The target is an MPN domain-containing protein from Erythrobacteraceae.

Target sequence: MTGISIPDGLLLAMRDMHTERMVAIFADTHGRMLAHELVAEGDHTGLRLSLRQIFTKALSRDARRMVLAHNHPSGSAEPSDSDIASTRRLNQFAASLGIALEDHLIIGKDAITSMRARKFIV

Starting nanobody binder, numbered sequentially along its chain: QVQLVESGGGLVQAGGSLRLSCAASGYTSSIFIRGWFRQAPGKEREGVAAMMSDGSAALYADSVKGRFTISRDKGKNTVYLQMDSLKPEDTATYYCAALYETGPDDLEFQWGQGTQVTVSS

Nothing here is measured: structures and outcomes alike are computed predictions.

## Round 1: F32G, A58Q, L59M, E108I

The binder receives F32G in CDR1, A58Q and L59M in CDR2, and E108I in CDR3, and it ranks worse. Neither this variant nor the starting design can be placed reliably on the target, so contacts cannot explain the difference. The starting design remains the current lead.

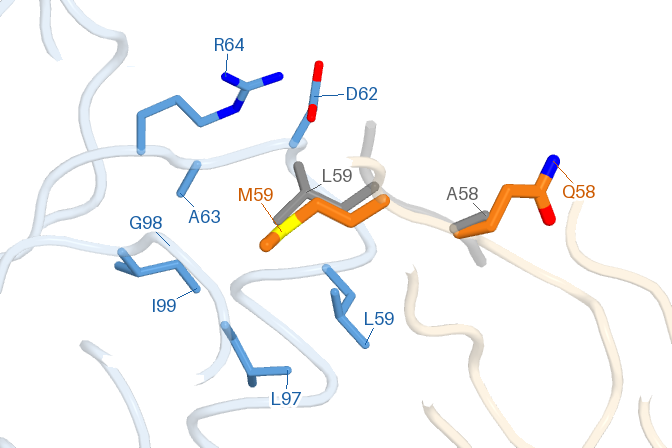
Binder edits L59M and A58Q near target Leu59, Arg64 and Ile99, with old side chains gray, new ones orange and target residues blue. Here and below, any dashes link polar atoms that lie close in one sampled model; the description keeps to bonds found in a majority of the models.

## Round 2: I31V, F32L

Together, I31V and F32L in CDR1 are predicted to boost binding. The binder now takes a defined pose, with its Leu32 against target Arg52, whose long carbon stem offers a nonpolar surface. Binder Val31 makes no lasting contact. The edits are not tested separately, and both enter the current lead.

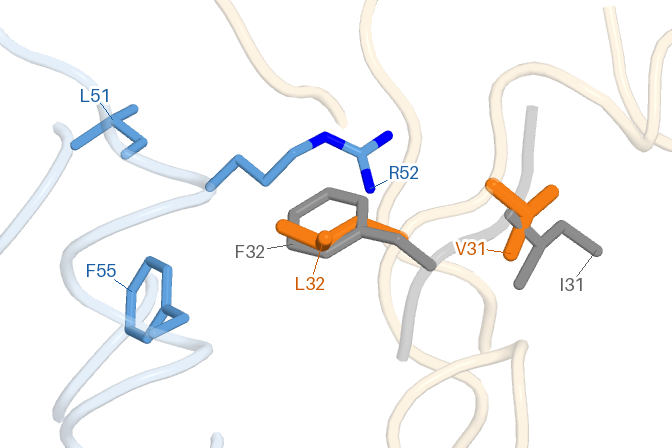
F32L and I31V beside target Leu51, Arg52 and Phe55.

## Round 3: M51Y, A57M

With M51Y and A57M in CDR2, predicted binding is greatly reduced. In the current lead, binder Ala57 rests against target Leu59, which binder Met51 only grazes. Both replacements add bulk, and the pose becomes uncertain, perhaps through crowding.

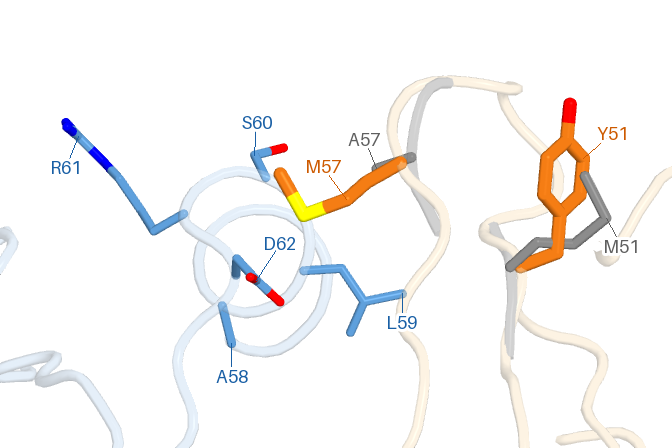
A57M and M51Y, overlaid on the earlier pose, near target Leu59 and Ser60.

## Round 4: L32V, L59F, L99I, F109G

Combining L32V in CDR1, L59F in CDR2, and L99I and F109G in CDR3 ranks far worse. Before editing, binder Leu32 meets target Arg52, and binder Leu59 meets target Arg64 and Ile99. In CDR3, Leu99 lies against target Phe55 and Phe93, and Phe109 against target Phe93 and Ser96. The variant has no dependable pose. Stripping the ring from position 109 is a plausible cause, but any of the edits could contribute.

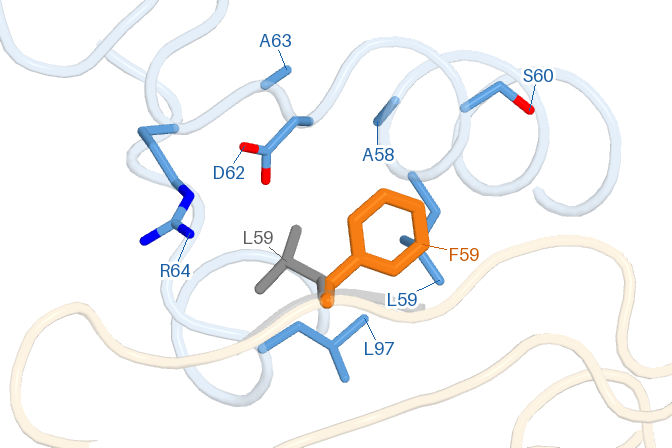
Binder edit L59F, overlaid on the earlier pose, near target Leu59, Asp62 and Arg64.

## Round 5: I33T

The single CDR1 edit I33T is predicted to diminish binding sharply. Binder Ile33 nestles against Phe55 and Leu97, hydrophobic residues on target helices. Threonine keeps the branched shape but is smaller and carries a hydroxyl, and the pose is no longer clear. This site probably needs a fully nonpolar side chain.

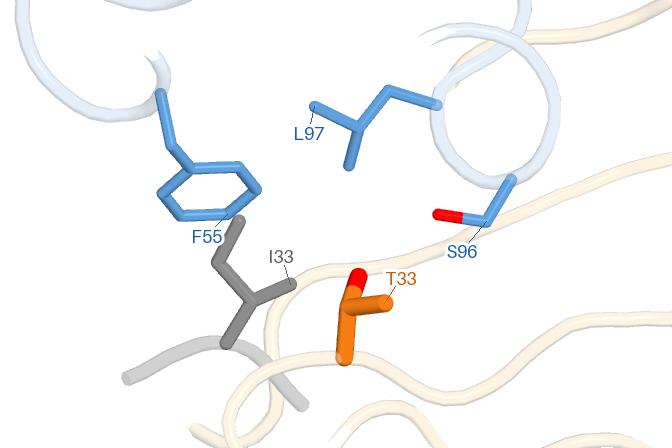
I33T beside target Phe55, Ser96 and Leu97.

## Round 6: E101D

E101D in CDR3 is inferior by the score. Binder Glu101 lies along target Arg52 and forms a salt bridge with it. Aspartate keeps the charge but is one methylene shorter, and the variant cannot be placed with confidence. Reach therefore seems to matter here.

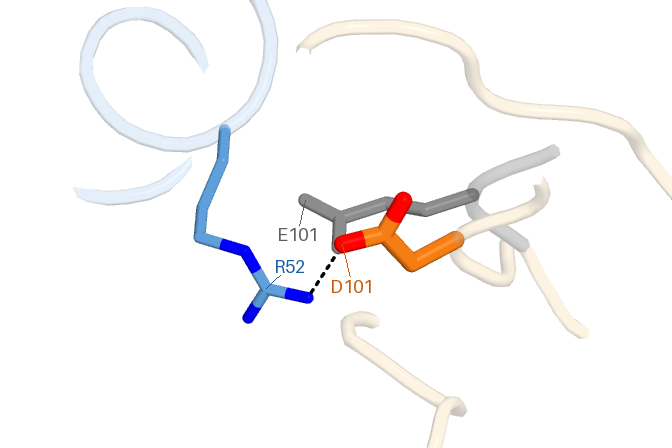
E101D beside target Arg52.

## Round 7: L32H, E108D

Pairing L32H in CDR1 with E108D in CDR3 ranks far worse. Binder Leu32 leans on target Arg52, while binder Glu108 just brushes target Phe93, and no reliable pose survives their replacement. The more polar histidine may suit the arginine poorly, although the shortened acid could also be responsible.

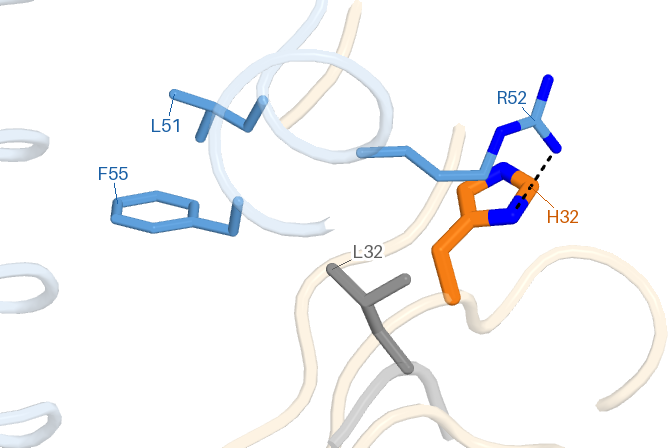
L32H near target Leu51, Arg52 and Phe55.

## Round 8: L59A, L107E

Predicted binding is reduced by L59A in CDR2 with L107E in CDR3. Binder Leu107 covers target Leu51, Phe55 and Phe93, and its backbone hydrogen-bonds to target Arg89. Glutamate would bring a charge into that oily patch, while alanine at binder position 59 offers less surface to target Arg64 and Ile99. Either could explain why the pose becomes uncertain.

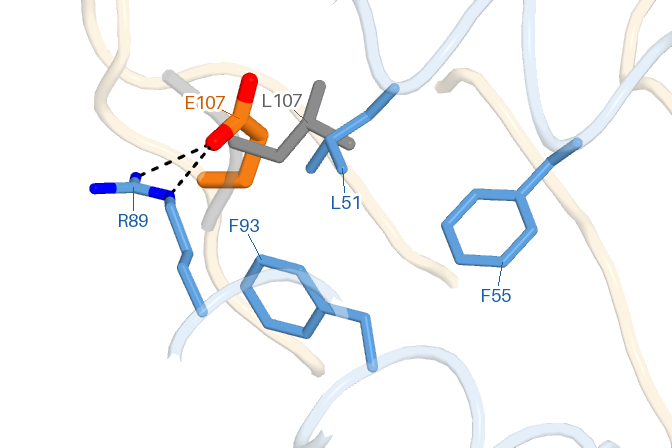
L107E among target Leu51, Phe55, Arg89 and Phe93.

## Round 9: L32E, A57S

L32E in CDR1 and A57S in CDR2 give a design that is far inferior by the score. Both make a nonpolar contact residue polar, the first facing target Arg52 and the second target Leu59. Glutamate beside arginine looks attractive on paper, but the variant yields no trustworthy pose to support a new salt bridge.

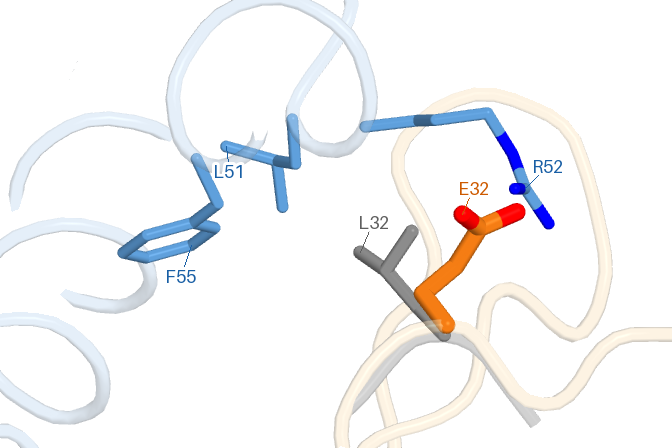
L32E, overlaid on the earlier pose, near target Arg52 and Phe55.

## Round 10: I33F

With I33F in CDR1, predicted binding is greatly reduced. The isoleucine's fit against target Phe55 and Leu97 gives way to an unresolved pose. Phenylalanine is also hydrophobic, so the site apparently selects for size and shape as well.

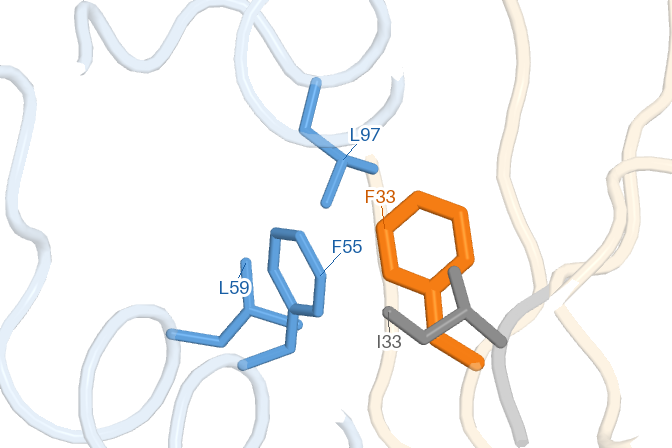
I33F beside target Phe55, Leu59 and Leu97.

## Round 11: V31I, M52L, D105E, L107V

V31I in CDR1, M52L in CDR2, and D105E and L107V in CDR3 leave predicted binding essentially unchanged. Binder residue 31 still has no steady partner, and binder Leu52 meets target Thr56 and Leu59 just as methionine does. The longer acid at 105 shifts from target Leu49 to Arg48. Binder Val107 gives up target Phe55 but keeps the leucine's other contacts. The edits may be neutral or may offset each other, and the current lead stays that of round 2.

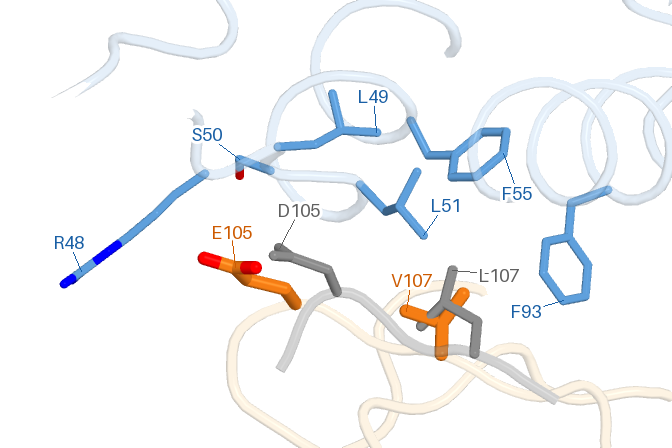
L107V and D105E near target Arg48, Leu49, Leu51 and Phe93.

## Round 12: M51R, D106S

M51R in CDR2 with D106S in CDR3 ranks far worse. Serine cannot make the salt bridge that binder Asp106 forms with target Arg89, and arginine at 51 would place a charge near the hydrophobic target Leu59. The pose is uncertain, and the two possible costs cannot be separated.

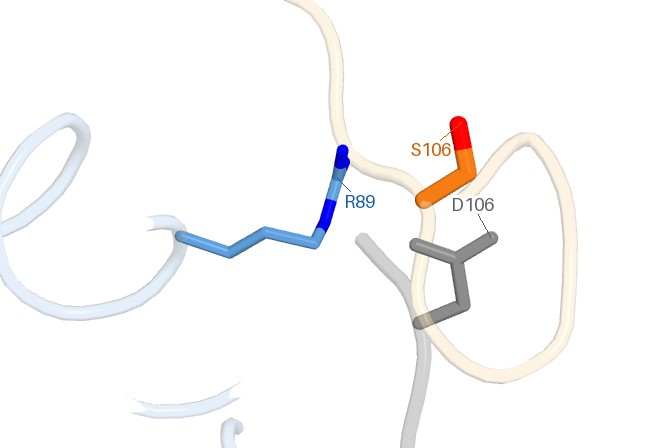
D106S beside target Arg89.

## Round 13: L32W, L107I

L32W in CDR1 and L107I in CDR3 are together predicted to diminish binding. Tryptophan may be too large beside target Arg52, or isoleucine may fit less well against target Leu51, Phe55 and Phe93. Without a reliable pose, both explanations stay open.

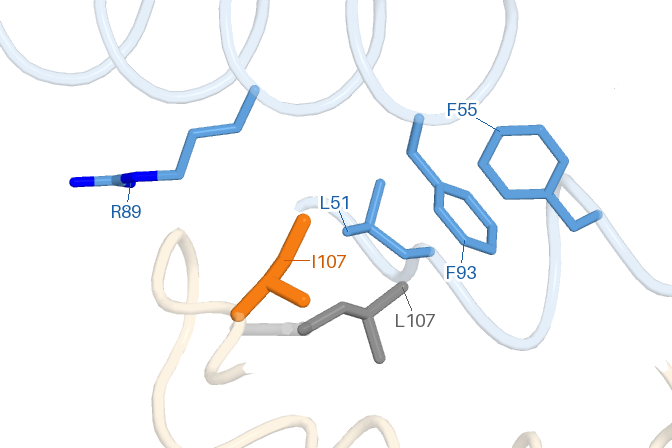
L107I among target Leu51, Phe55, Arg89 and Phe93.

## Round 14: L32F, D105E, L107V, F109W

With L32F in CDR1 and D105E, L107V and F109W in CDR3, predicted binding is greatly improved. Binder Trp109 keeps the contacts with target Phe93 and Ser96, extends to Leu97, and hydrogen-bonds to Ser96. Binder Glu105 retains target Leu49 and adds packing and a salt bridge with Arg48 in the same loop. The unedited binder Glu108 gains a salt bridge with target Arg89. Binder Phe32, now restored, rests on target Arg52, and binder Val107 again gives up target Phe55.

D105E and L107V also appear in the neutral round 11, which points toward the larger ring at 109, but no variant isolates it. All four edits enter the current lead.

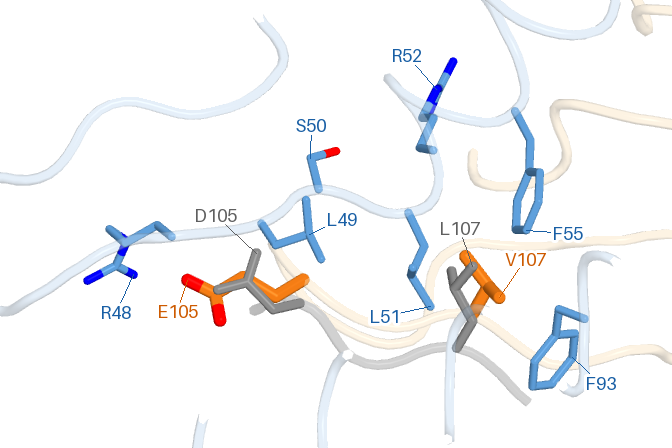
L107V and D105E near target Arg48, Leu49, Leu51, Arg52 and Phe93.

## Round 15: M52L

On its own, M52L in CDR2 is superior by the score. Both side chains sit against Thr56 and Leu59 on a target helix, so no new partner explains the gain. Leucine is less flexible than methionine and may fill the space at a lower cost in freedom of motion. The edit joins the current lead.

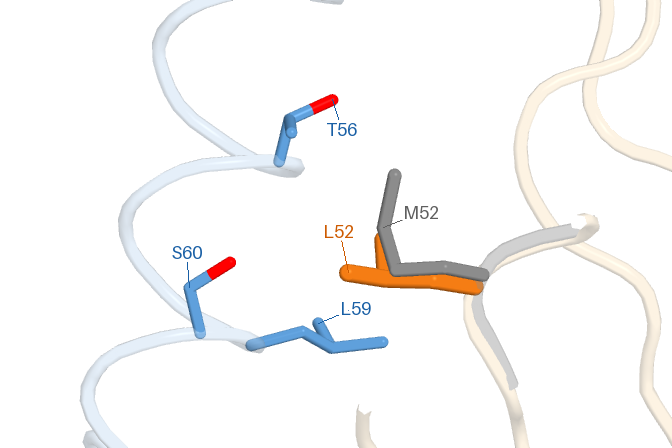
M52L beside target Thr56, Leu59 and Ser60.

## Round 16: L52F

At the same binder position, L52F ranks far worse. Leucine fits against target Thr56 and Leu59, whereas phenylalanine leaves the pose undetermined. Since methionine also fits, the broad, rigid ring is probably more than this site can hold.

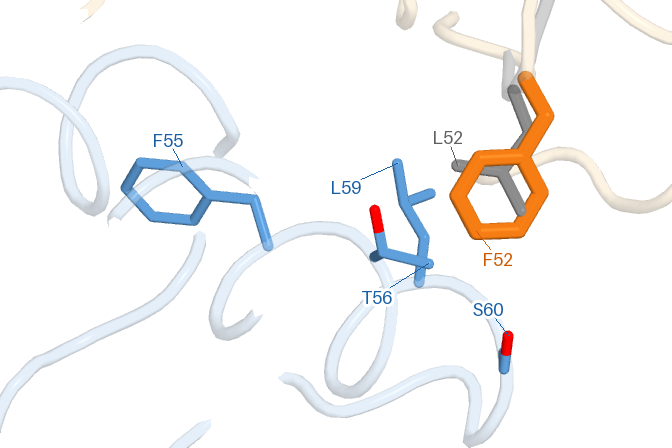
L52F beside target Phe55, Thr56 and Leu59.

## Round 17: I33L, E108I

I33L in CDR1 with E108I in CDR3 is predicted to diminish binding strongly. Binder Ile33 now contacts target Leu59 and Leu97, and leucine keeps both partners. Binder Ile108, however, loses the salt bridge to target Arg89 and only skims Phe93. A gained contact between binder Ala57 and target Leu59 does not compensate. The lost charge pair is the likelier cause, though the shape at 33 may matter too.

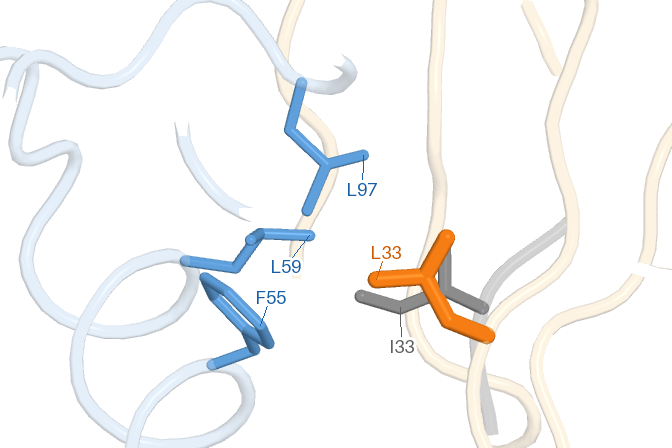
I33L beside target Phe55, Leu59 and Leu97.

## Round 18: V107F, E108D

The CDR3 pair V107F and E108D is far inferior by the score. Binder Phe107 keeps target Leu51 and Phe93 and reaches Arg52, but loses the backbone hydrogen bond to Arg89. The shorter binder Asp108 loses its salt bridge to that same Arg89.

The effects spread: binder Glu101 no longer lies along target Arg52, and binder Glu105 lets go of target Arg48. Elsewhere, binder Leu59 and Lys65 gain contacts with target Asp62, and the backbone of binder Tyr60 hydrogen-bonds to target Arg64. The pattern suggests that the binder tilts away from its CDR3 contacts. Neither edit is kept.

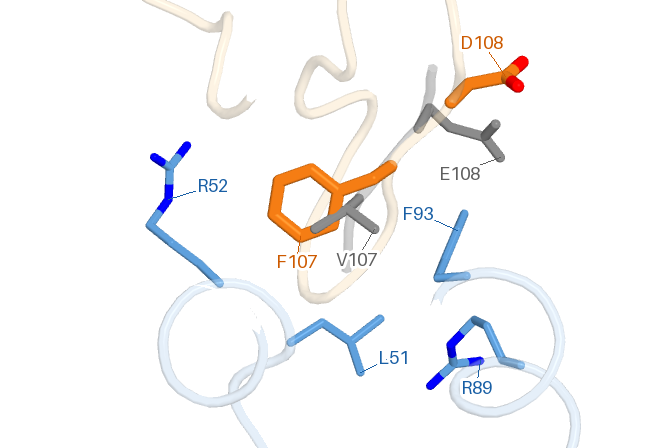
V107F and E108D near target Leu51, Arg52, Arg89 and Phe93.

## What the target wants

The best design is the one from round 15. It carries I31V, M52L, D105E, L107V and F109W, ranks far better than the start, and has a confidently predicted interface.

Final sequence: QVQLVESGGGLVQAGGSLRLSCAASGYTSSVFIRGWFRQAPGKEREGVAAMLSDGSAALYADSVKGRFTISRDKGKNTVYLQMDSLKPEDTATYYCAALYETGPEDVEWQWGQGTQVTVSS

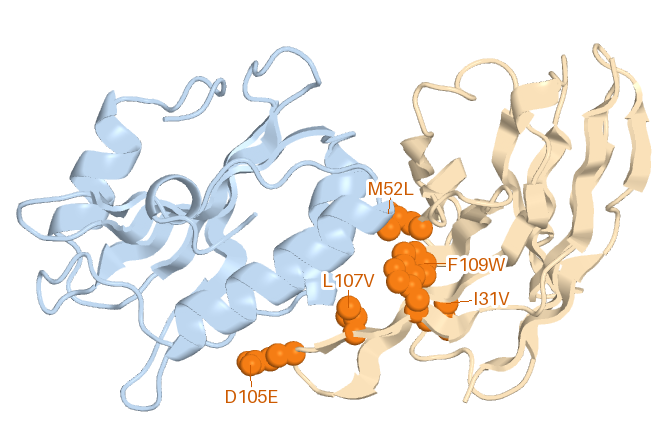
The final complex, with the target pale blue, the binder pale orange and side chains that differ from the start as orange spheres.

The predictions favor hydrophobic side chains of well-matched size against the target's helices. Binder Leu99, Val107 and Trp109 gather around target Phe93, with the tryptophan and framework Phe37 also meeting target Ser96. Binder Ile33 covers target Leu59 and Leu97, and binder Leu52 covers target Thr56 and Leu59. Binder Phe32 adds packing against target Arg52, as binder Leu59 does against target Arg64 and Ile99.

They also favor acids that can reach the target's arginines: binder Glu101 for Arg52, Glu105 for Arg48, Asp106 and Glu108 for Arg89, and the untested framework Asp62 for Arg64. Binder Lys65 puts a like charge near that last arginine, at an unknown cost.

Single edits argue against phenylalanine at binder positions 33 and 52, threonine at 33, and a shorter acid at 101. Combined edits suggest, less directly, avoiding charge or an aromatic ring at 107, loss of the acid at 106, a shortened or uncharged side chain at 108, and removal of the ring at 109.